The target was a stress-response A/B barrel domain-containing protein from Rhizoctonia solani: MIIHCVLFKINDGDEEYKKKIRAAIEAALRAVPTISKEAEFGPPISLGDSKEYDFALIARFPDRTALDAYAKDPKHEEAKEKVIYPNVKREETIVYDLEYGANSEA

The starting binder was an antibody Fv: VH: EVQLVESGGGLVQPGGSLRLSCAASGFTFSDFGMSWVRQAPGKGLEWVSVIYKDGNTYYADSVKGRFTISRHNSKNTLYLQMNSLRAEDTAVYYCARGAFVMDVWGQGTTVTVSS VL: DIVMTQSPSFLSASVGDRVTITCRASQGIEIYLAWYQQKPGKAPKLLIYAAGLLESGVPSRFSGSGSGTEFTLTISSLQPEDFATYYCQQNFDVEGKTFGQGTKLEIK

Modelled complex:
């Protein structure tokens, strides 16, 4: 089982305008056929502790093959190019994937 | 009150140049991407250009290579440098706040390209 | 470029009517569609973004729906102040954020 964690810094706007961008990124990523149905999105609870990261994705995949299928999905690549990269600090985006369960420490 | 006020429009001959300005107030200008949209007489809206907070710029194909969007954050001003103007560039030019969607618009400034 | 086609181009309706305006994209744009209202002699005003999310301060009689290639703007009970031209815009393509040709709504 894999947890895919992505942290974004949204480029533009005040807090109210950024809500529009968050909604758009969430919609784009939820439309990717290979994303986990249980994907979760949201802003941080504490801005002071977030180090200016203001939007996150948490998604679960059954294995690395499922994660790779998502990573290479043409719809995922299109969402990154058209929606995510224009609206976030691309070089500061954090991707943190962890594996857990019976096979994670083999 | 958030306001955008365009200026610099006028009559210009084909092949000429103009620079449009958009003065912003009532919000932190440097936090926002900014857009230009135009509307020819009796016609619909046409997206022209965008500049993001990080300085990335994009242009409609119809103006690419002729128009340059820029900004001066300490002056709260957005610019559109228009070169090699054509009759089809005749329009009201609107300044708009936002790169993703345009949530605040100015009143527009009129550019007429005619002999 | 992604071509946005609105229908109808012109609509006449009475106060209190339910009005629906359709926007069709030449290719899939997911939910990256906005709706704008423009009254004569005025700048456009944002109504709806991300296909169905209502902009702050916009009356709840306005709603949007759709995804992919087909989108609608609905006014549930038309008011006299809703006389305007309505534009859809795709913001899926950062290099060509095209508008529909517009729908002029006249109140009888």
């Amino acid at each position: 089982m894999i947890i895919h964690c992505v942290l974004f810094k949204i480029n533009d706007g005040d807090e109210e305008y950024k809500k529009k961008i968050r909604a758009a990124i969430e919609a784009a990523l939820r439309a990717v056929p290979t994303i986990s149905k249980e994907a979760e999105f949201g802003p941080p609870i504490s801005l002071g502790d977030s180090k200016e990261y203001d939007f996150a994705l948490i998604a679960r995949f059954p294995d690395r093959t499922a994660l790779d299928a998502y990573a290479k999905d043409p719809k995922h690549e299109e969402a990154k190019e058209k929606v995510i990269y224009p609206n976030v600090k691309r070089e500061e985006t954090i991707v943190y994937d962890l594996e857990y369960g019976a096979n994670s420490e083999a | 009150e958030v306001q955008l006020v365009e200026s610099g429009g006028g009559l210009v001959q084909p092949g000429g140049s103009l620079r449009l300005s958009c003065a912003a107030s009532g919000f932190t200008f440097s936090d926002f991407g900014m857009s230009w949209v135009r509307q020819a007489p009796g016609k619909g809206l046409e997206w022209v250009s965008v500049i993001y907070k990080d300085g990335n710029t994009y242009y409609a194909d119809s103006v690419k290579g002729r128009f340059t969007i820029s900004r001066h954050n300490s002056k709260n001003t957005l610019y559109l440098q228009m070169n090699s103007l054509r009759a089809e560039d005749t329009a009201v030019y609107y300044c708009a706040r936002g790169a993703f969607v345009m949530d605040v618009w100015g009143q527009g400034t009129t550019v007429t390209v005619s002999s | 470029d992604i071509v946005m086609t609105q229908s109808p181009s012109f609509l006449s309706a009475s106060v209190g009517d339910r009005v629906t305006i359709t926007c069709r994209a030449s290719q899939g744009i997911e939910i990256y569609l906005a709706w704008y209202q423009q009254k004569p002699g005025k700048a456009p005003k944002l109504l709806i973004y991300a296909a169905g999310l209502l902009e702050s301060g916009v009356p709840s009689r306005f709603s949007g729906s759709g995804s992919g290639t087909e989108f609608t703007l609905t006014i549930s009970s038309l008011q006299p102040e809703d006389f305007a031209t309505y534009y859809c815009q795709q913001n899926f393509d950062v290099e060509g954020k095209t508008f529909g040709q517009g729908t002029k709504l006249e109140i009888k």

Numbering runs sequentially along each chain; antibody residues are labelled VH or VL, and the rest are the target's. The site comprised a loop from Asn11 to Asp14, a helix running from Tyr17 through Lys20 to Ala28, and a helical stretch bearing Glu78, Lys82 and Val83, followed by Pro86 and Asn87 in a loop. VH covered the first loop and Tyr17, while VL lay across the helices. All structures and outcomes here came from computation, and real binding may differ.

We begin with VH D54N and VL V94I. VH Asp54 grazed Asn11, and VL Val94 rested on Pro86. Predicted affinity came out flat, so the starting design remained the baseline. VH Asn54 found no steady partner and VL Ile94 still lay on Pro86, suggesting that the site had room for a slightly larger branched side chain.

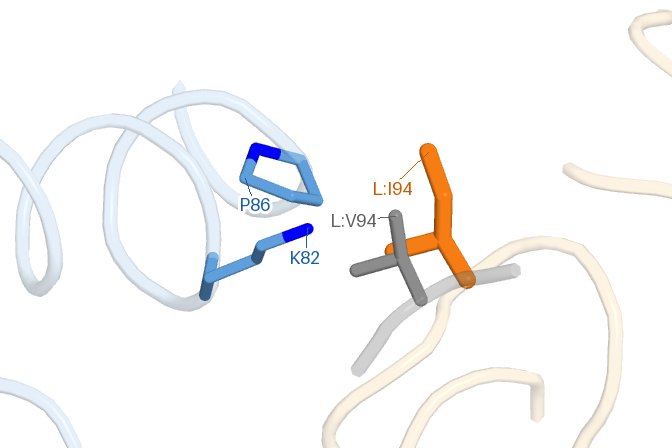
VL V94I beside target Lys82 and Pro86, with the old side chain gray, the new one orange and target residues blue. These views use one predicted model apiece and draw its polar contacts as dashes; the text follows the consensus of the predictions, so the two can differ.

The second step was VL Y49F/F92D. VL Tyr49, in the framework, packed against Lys20, and VL Phe92 against Glu78 and Lys82. With these in place, the binder was expected to bind about the same, and the baseline stood. VL Phe49 kept its contact without the hydroxyl. VL Asp92 formed a salt bridge with Lys82, which perhaps made up for the lost ring.

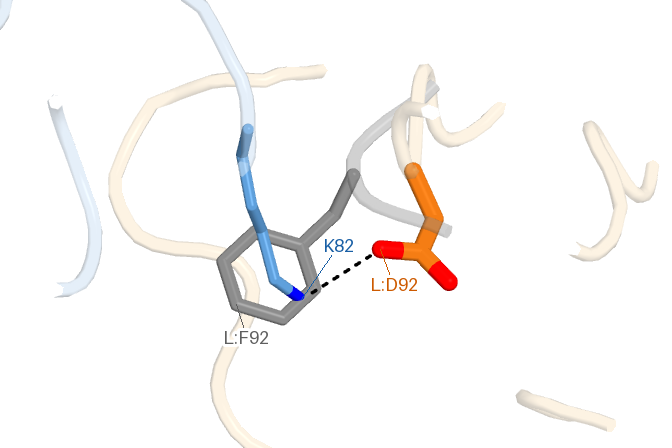
VL F92D near target Lys82, with the old binder laid onto the new pose.

Next came VL E30S alone. VL Glu30, in CDR-L1, sat close to the like charge of Glu78. Modelled binding rose, and this became the baseline. The serine made no steady contact, so the likely benefit was relief from repulsion. Elsewhere, VH Asp103 gained a salt bridge with Lys20 and VL Ala50 settled against Ala24, while VL Tyr32 let go of Ala24.

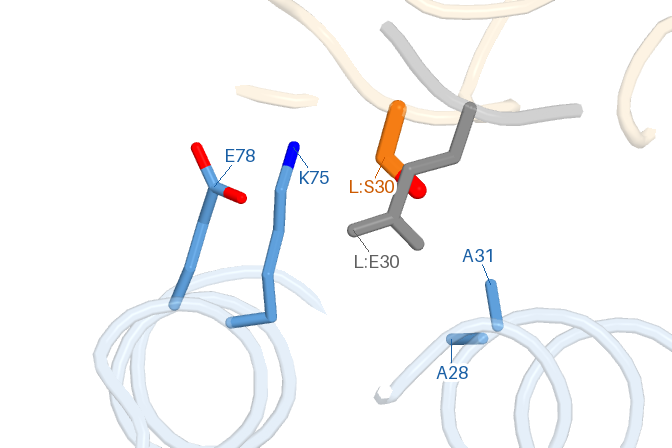
VL E30S with target Ala28, Ala31, Lys75 and Glu78.

Step four combined VL G28S/Y32H/Y49H. VL Gly28 brushed Glu78, VL Tyr32 covered Ala28 and Val83, and VL Tyr49 lay against Lys20. The mutations left the binder far less potent in the prediction and were discarded. No reliable bound arrangement emerged, so there were no new contacts to read. Smaller, more polar histidines may have covered those nonpolar surfaces poorly, though no single mutation could be blamed.

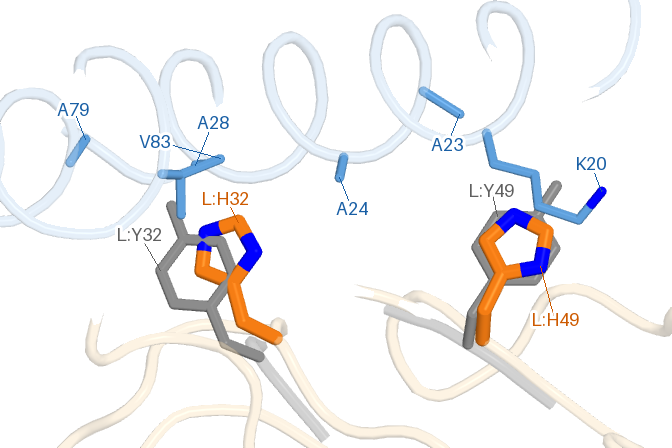
VL Y32H/Y49H laid onto the earlier design's pose, near target Lys20, Ala24, Ala28 and Val83.

Then came VH F100M with VL Y49N. VH Phe100, in CDR-H3, touched Ala24 and hydrogen-bonded through its backbone to Tyr17; VL Tyr49 still met Lys20. Judged against the baseline, the predicted hold was far looser, and neither mutation was kept. Again the complex could not be placed with confidence. Removing both rings may have left too little packing along that helix.

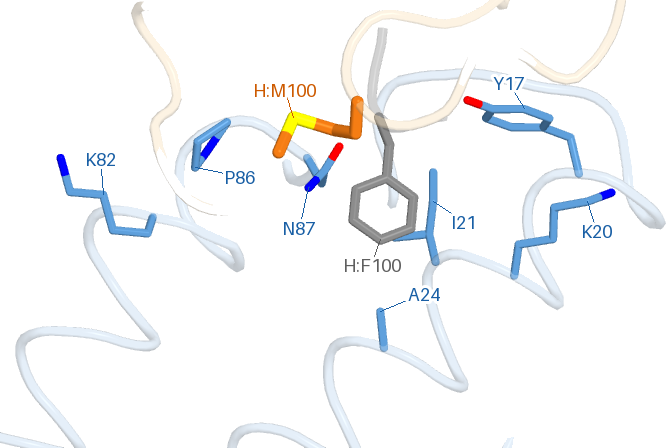
VH F100M laid onto the earlier design's pose, among target residues including Tyr17, Lys20, Ile21 and Ala24.

Step six paired VH A99P with VL F92L/D93N. VH Ala99 skimmed Asp12 and Tyr17, VL Phe92 spanned Glu78 and Lys82, and VL Asp93 formed a salt bridge with Lys82. Computed affinity went down, and the set was dropped. VH Pro99 packed on Tyr17, but VL Leu92 reached only Lys82, and VL Asn93 offered that lysine a neutral hydrogen bond. Having no acid at either VL position to answer Lys82 was one plausible cost.

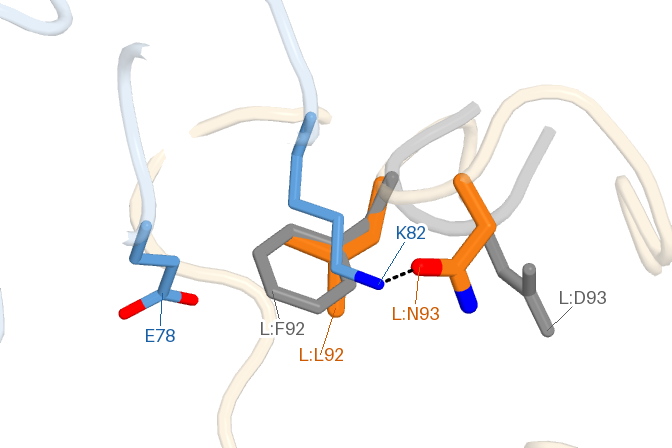
VL F92L/D93N facing target Glu78 and Lys82.

The seventh step was VH M102E with VL G52A, in CDR-H3 and CDR-L2. Neither original residue touched the target steadily. With both in place, the model suggested better binding, and they joined the baseline. The new residues made no steady contact either, but VH Phe100 now also packed against Tyr17 and Lys20. An indirect effect on loop shape was possible; the contacts did not establish a cause.

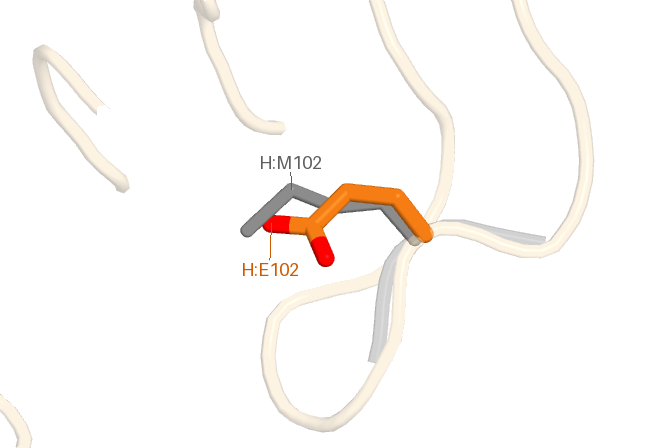
VH M102E, with no target residue close enough to be drawn.

VL G28Y/I31A/Y49H followed. VL Gly28 lay at the edge of Glu78, VL Ile31 rested on Ala27, and VL Tyr49 on Lys20. Binding dropped, according to the model, so the baseline stayed. VL Tyr28 reached Lys75 and VL His49 kept contact with Lys20, but VL Ala31 lost touch with the target and VH Phe100 came off Lys20. Alanine was probably too short to reach a helix face itself made of alanines.

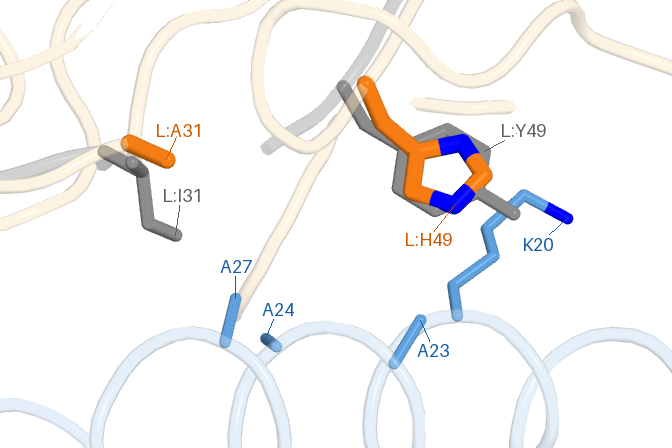
VL I31A/Y49H opposite target Lys20, Ala23, Ala24 and Ala27.

Step nine brought VH G33K/G98Y and VL I31V. The VH glycines lay lightly against Asp12 and Tyr17 respectively, and VL Ile31 sat on Ala27. This variant was predicted to be less potent and was set aside. The antibody shifted on the target, and VH Lys33, VH Tyr98 and VL Val31 made glancing contact at most. The backbone hydrogen bonds from VH Asp31 to Gly13 and VH Lys53 to Asp12 disappeared. Bulk in place of glycine may have disturbed the close fit to that loop.

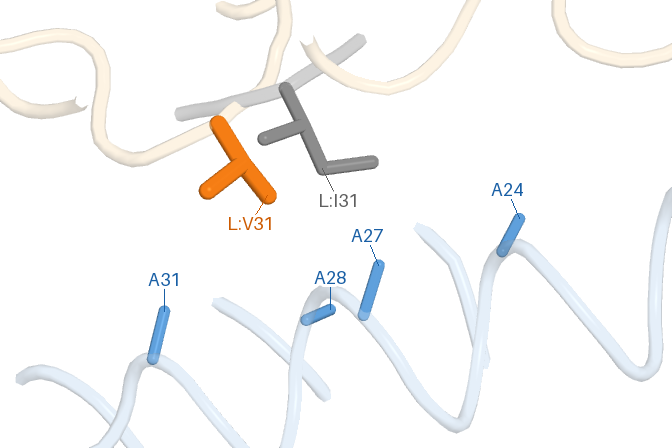
VL I31V near target Ala24, Ala27, Ala28 and Ala31.

Next were VH F100I and VL F92T. VH Phe100 nestled among Tyr17, Lys20, Ile21 and Ala24, with its backbone bonded to Tyr17, while VL Phe92 covered Glu78 and Lys82. Against the baseline, the modelled grip was much looser, and both mutations were dropped. VH Ile100 touched only Asn87, and VL Thr92 scarcely reached Lys82. These short, branched side chains apparently could not fill the spaces the rings had occupied.

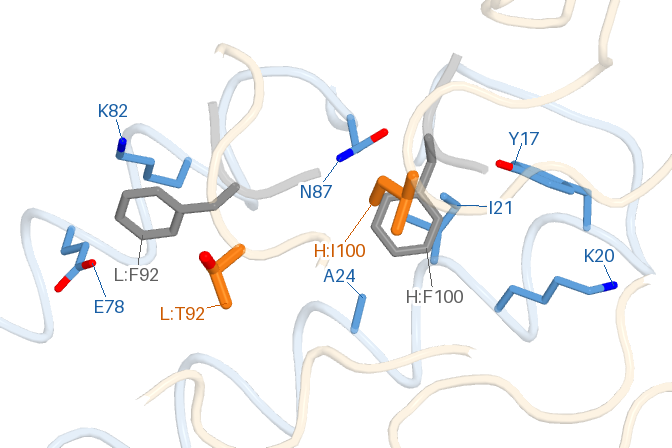
VH F100I and VL F92T, with target residues including Tyr17, Ile21, Glu78, Lys82 and Asn87.

Step eleven was VH K53T/F100M. VH Lys53, in CDR-H2, hydrogen-bonded to the Asn11 backbone and, through its own backbone, to Asp12; VH Phe100 sat against the helix as before. Predicted affinity fell, leaving the baseline unchanged. VH Thr53 bonded to Asp12 but lost Asn11. VH Met100 kept most of the ring's contacts, though not the packing on Tyr17. Either loss could have mattered, as could removing a positive charge beside an acidic loop.

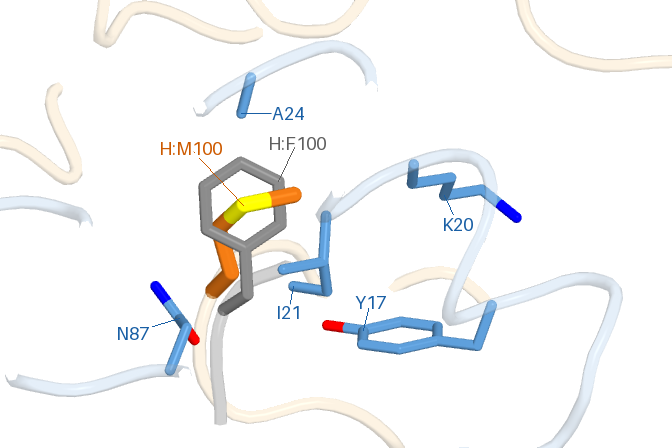
VH F100M among target Tyr17, Lys20, Ile21, Ala24 and Asn87.

Then came VH D54S with VL F92Y/G96Q. VH Asp54 grazed Asn11, VL Phe92 lay on Glu78 and Lys82, and VL Gly96 had no steady partner. So modified, the binder plausibly bound better in the model, and all three were carried forward. VL Tyr92 preserved the ring's packing and added a hydrogen bond to Glu78, while the other new residues made no steady contact. That hydroxyl was the most visible explanation, although removing an acid near Asp12 may also have helped.

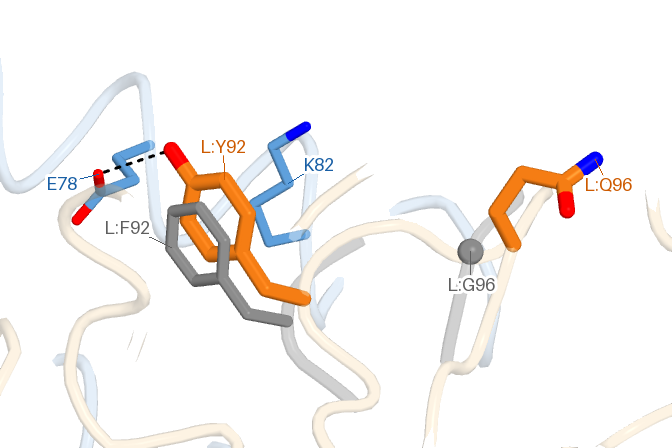
VL F92Y/G96Q with target Glu78 and Lys82.

Step thirteen joined VH N56P to VL V94I. VH Asn56 had no lasting target contact, and VL Val94 rested on Pro86. Computed binding rose, giving a new baseline. VH Pro56 stayed clear of the target and VL Ile94 stayed on Pro86, so the contacts left the gain unexplained. Since VL V94I had appeared in a neutral step earlier, a stiffening of CDR-H2 by proline was a reasonable but untested guess.

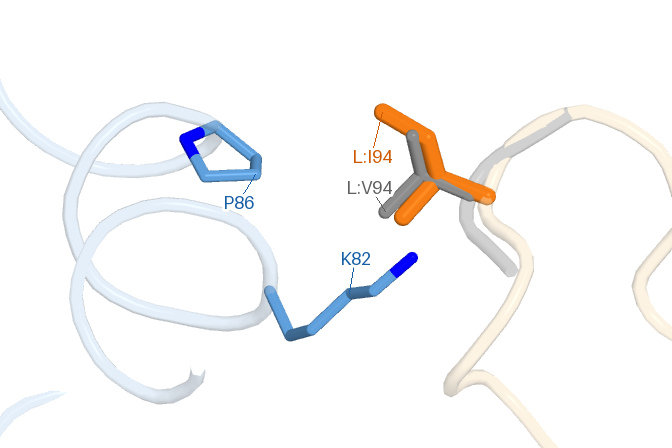
VL V94I next to target Lys82 and Pro86.

After that came VH F32Y/V101I and VL S30A. VH Phe32 packed on Gly13, Asp14 and Tyr17; VH Val101 touched Tyr17 and bonded to it through the backbone; VL Ser30 brushed Glu78. The mutations made the binder more potent, by prediction, and were retained. VH Tyr32 kept the packing and added hydrogen bonds to the backbone and side chain of Asp14, a likely contributor. VH Ile101 kept only the backbone bond, and VL Ala30 remained peripheral. Meanwhile, the ring of VH Phe100 traded Tyr17 and Ala24 for Val83 and Asn87.

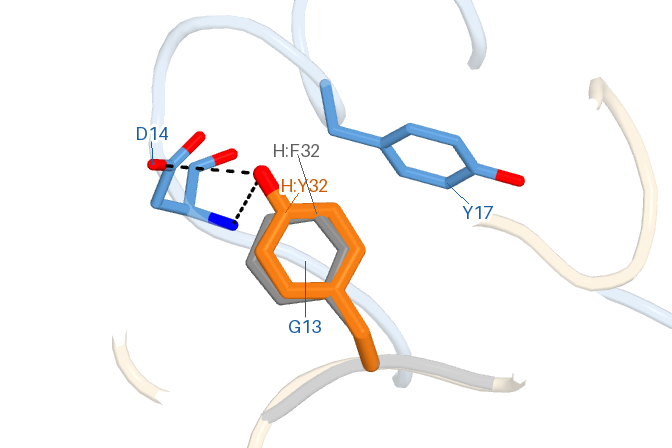
VH F32Y against target Gly13, Asp14 and Tyr17.

Step fifteen was VH Y52T/K53L/S54A, all in CDR-H2. VH Tyr52 skirted Asp12 and Pro86, VH Lys53 bonded to the Asn11 backbone and lay on Asp12, and VH Ser54 grazed Asn11 and Asp12. The expected hold was looser than the baseline's, and the set was rejected. Of the three, only VH Leu53 still touched the target, at Asp12, and VH Phe100 lost its bond to Tyr17. Leucine's side chain cannot donate a hydrogen bond, which probably suited this polar loop poorly.

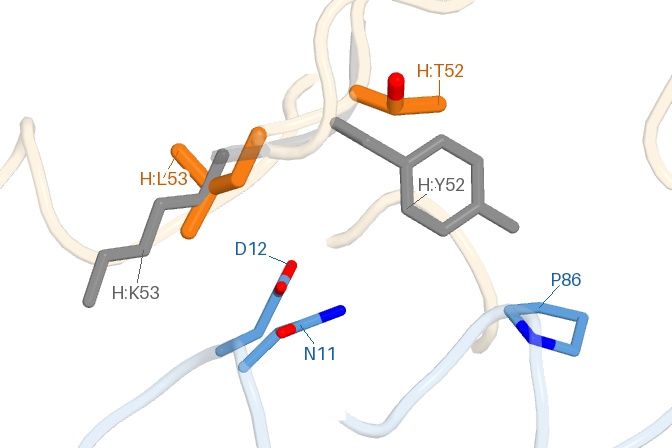
VH Y52T/K53L near target Asn11, Asp12 and Pro86.

VH Y32H/K53P/S54N came next. VH Tyr32 held Gly13, Asp14 and Tyr17, while VH Lys53 and VH Ser54 faced Asn11 and Asp12 as before. Predicted affinity went sharply down, and the baseline stood. VH His32 still bonded to the Asp14 backbone but lost that residue's side-chain hydrogen bond and the packing on Tyr17. VH Pro53 lost the bond to Asn11, which VH Asn54 merely brushed. Weakening both CDRs' contacts with the same loop may explain the size of the fall.

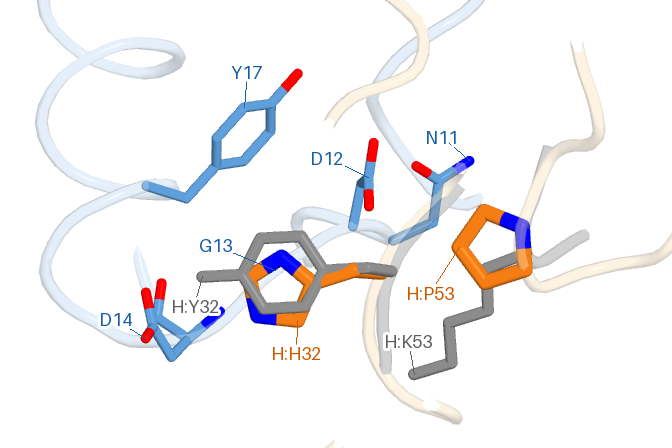
VH Y32H/K53P beside target Asn11, Asp12, Gly13, Asp14 and Tyr17.

Step seventeen paired the reversion VH I101V with VL N91S. VH Ile101 bonded to Tyr17 through its backbone, and VL Asn91 had no steady contact. With these in place, the binder was expected to bind worse, and neither was kept. VH Val101 regained packing on Tyr17, and VL Ser91 just reached Lys82. However, VH Phe100 returned to Ala24 and left Val83 and Asn87, and VH Tyr32 stopped packing on Asp14. This hinted that isoleucine helped position its neighbours, though the VL mutation could also have been responsible.

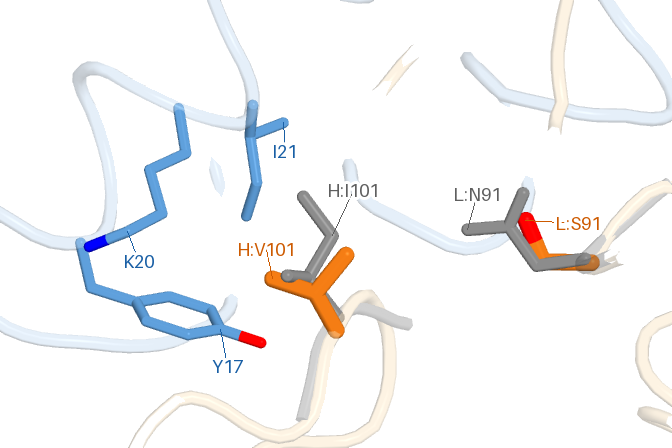
VH I101V and VL N91S, with target Tyr17, Lys20 and Ile21.

The best design was therefore the one from step fourteen, carrying VH F32Y/D54S/N56P/V101I/M102E and VL E30A/G52A/F92Y/V94I/G96Q. It was predicted to bind far better than the start, with a confidently modelled interface.

Its sequence was: VH: EVQLVESGGGLVQPGGSLRLSCAASGFTFSDYGMSWVRQAPGKGLEWVSVIYKSGPTYYADSVKGRFTISRHNSKNTLYLQMNSLRAEDTAVYYCARGAFIEDVWGQGTTVTVSS VL: DIVMTQSPSFLSASVGDRVTITCRASQGIAIYLAWYQQKPGKAPKLLIYAAALLESGVPSRFSGSGSGTEFTLTISSLQPEDFATYYCQQNYDIEQKTFGQGTKLEIK

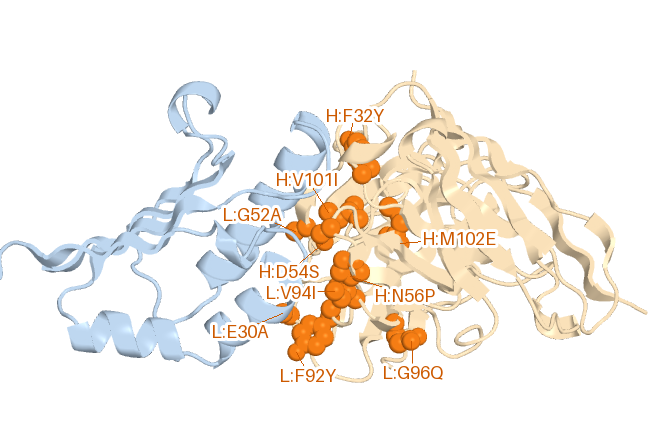
The whole final complex, with the target pale blue, the binder pale orange and side chains that differ from the start as orange spheres.

So what did this target want? The predictions favored tyrosines at VH 32 and VL 92, where a ring could pack while hydrogen-bonding to Asp14 or Glu78. They favored phenylalanine at VH 100, with isoleucine beside it and both backbones bonded to Tyr17, and lysine at VH 53 to reach Asn11. Along the helices, the preferred design kept aromatic rings at VL 32 and VL 49, with isoleucines at VL 31 on Ala27 and Ala28 and at VL 94 on Pro86. The acidic VH Asp103 and VL Glu55 paired with Lys20.

The clearest thing to avoid was an acid at VL 30, beside Glu78; a small neutral residue was favored there. The predictions also leaned against shrinking VL Ile31, replacing VH Phe100 or VH Lys53, adding bulk at VH Gly33 and VH Gly98, putting histidine in place of the interface tyrosines, and removing the acid at VL 93 near Lys82. Those warnings came from combined mutations, so each was less certain on its own.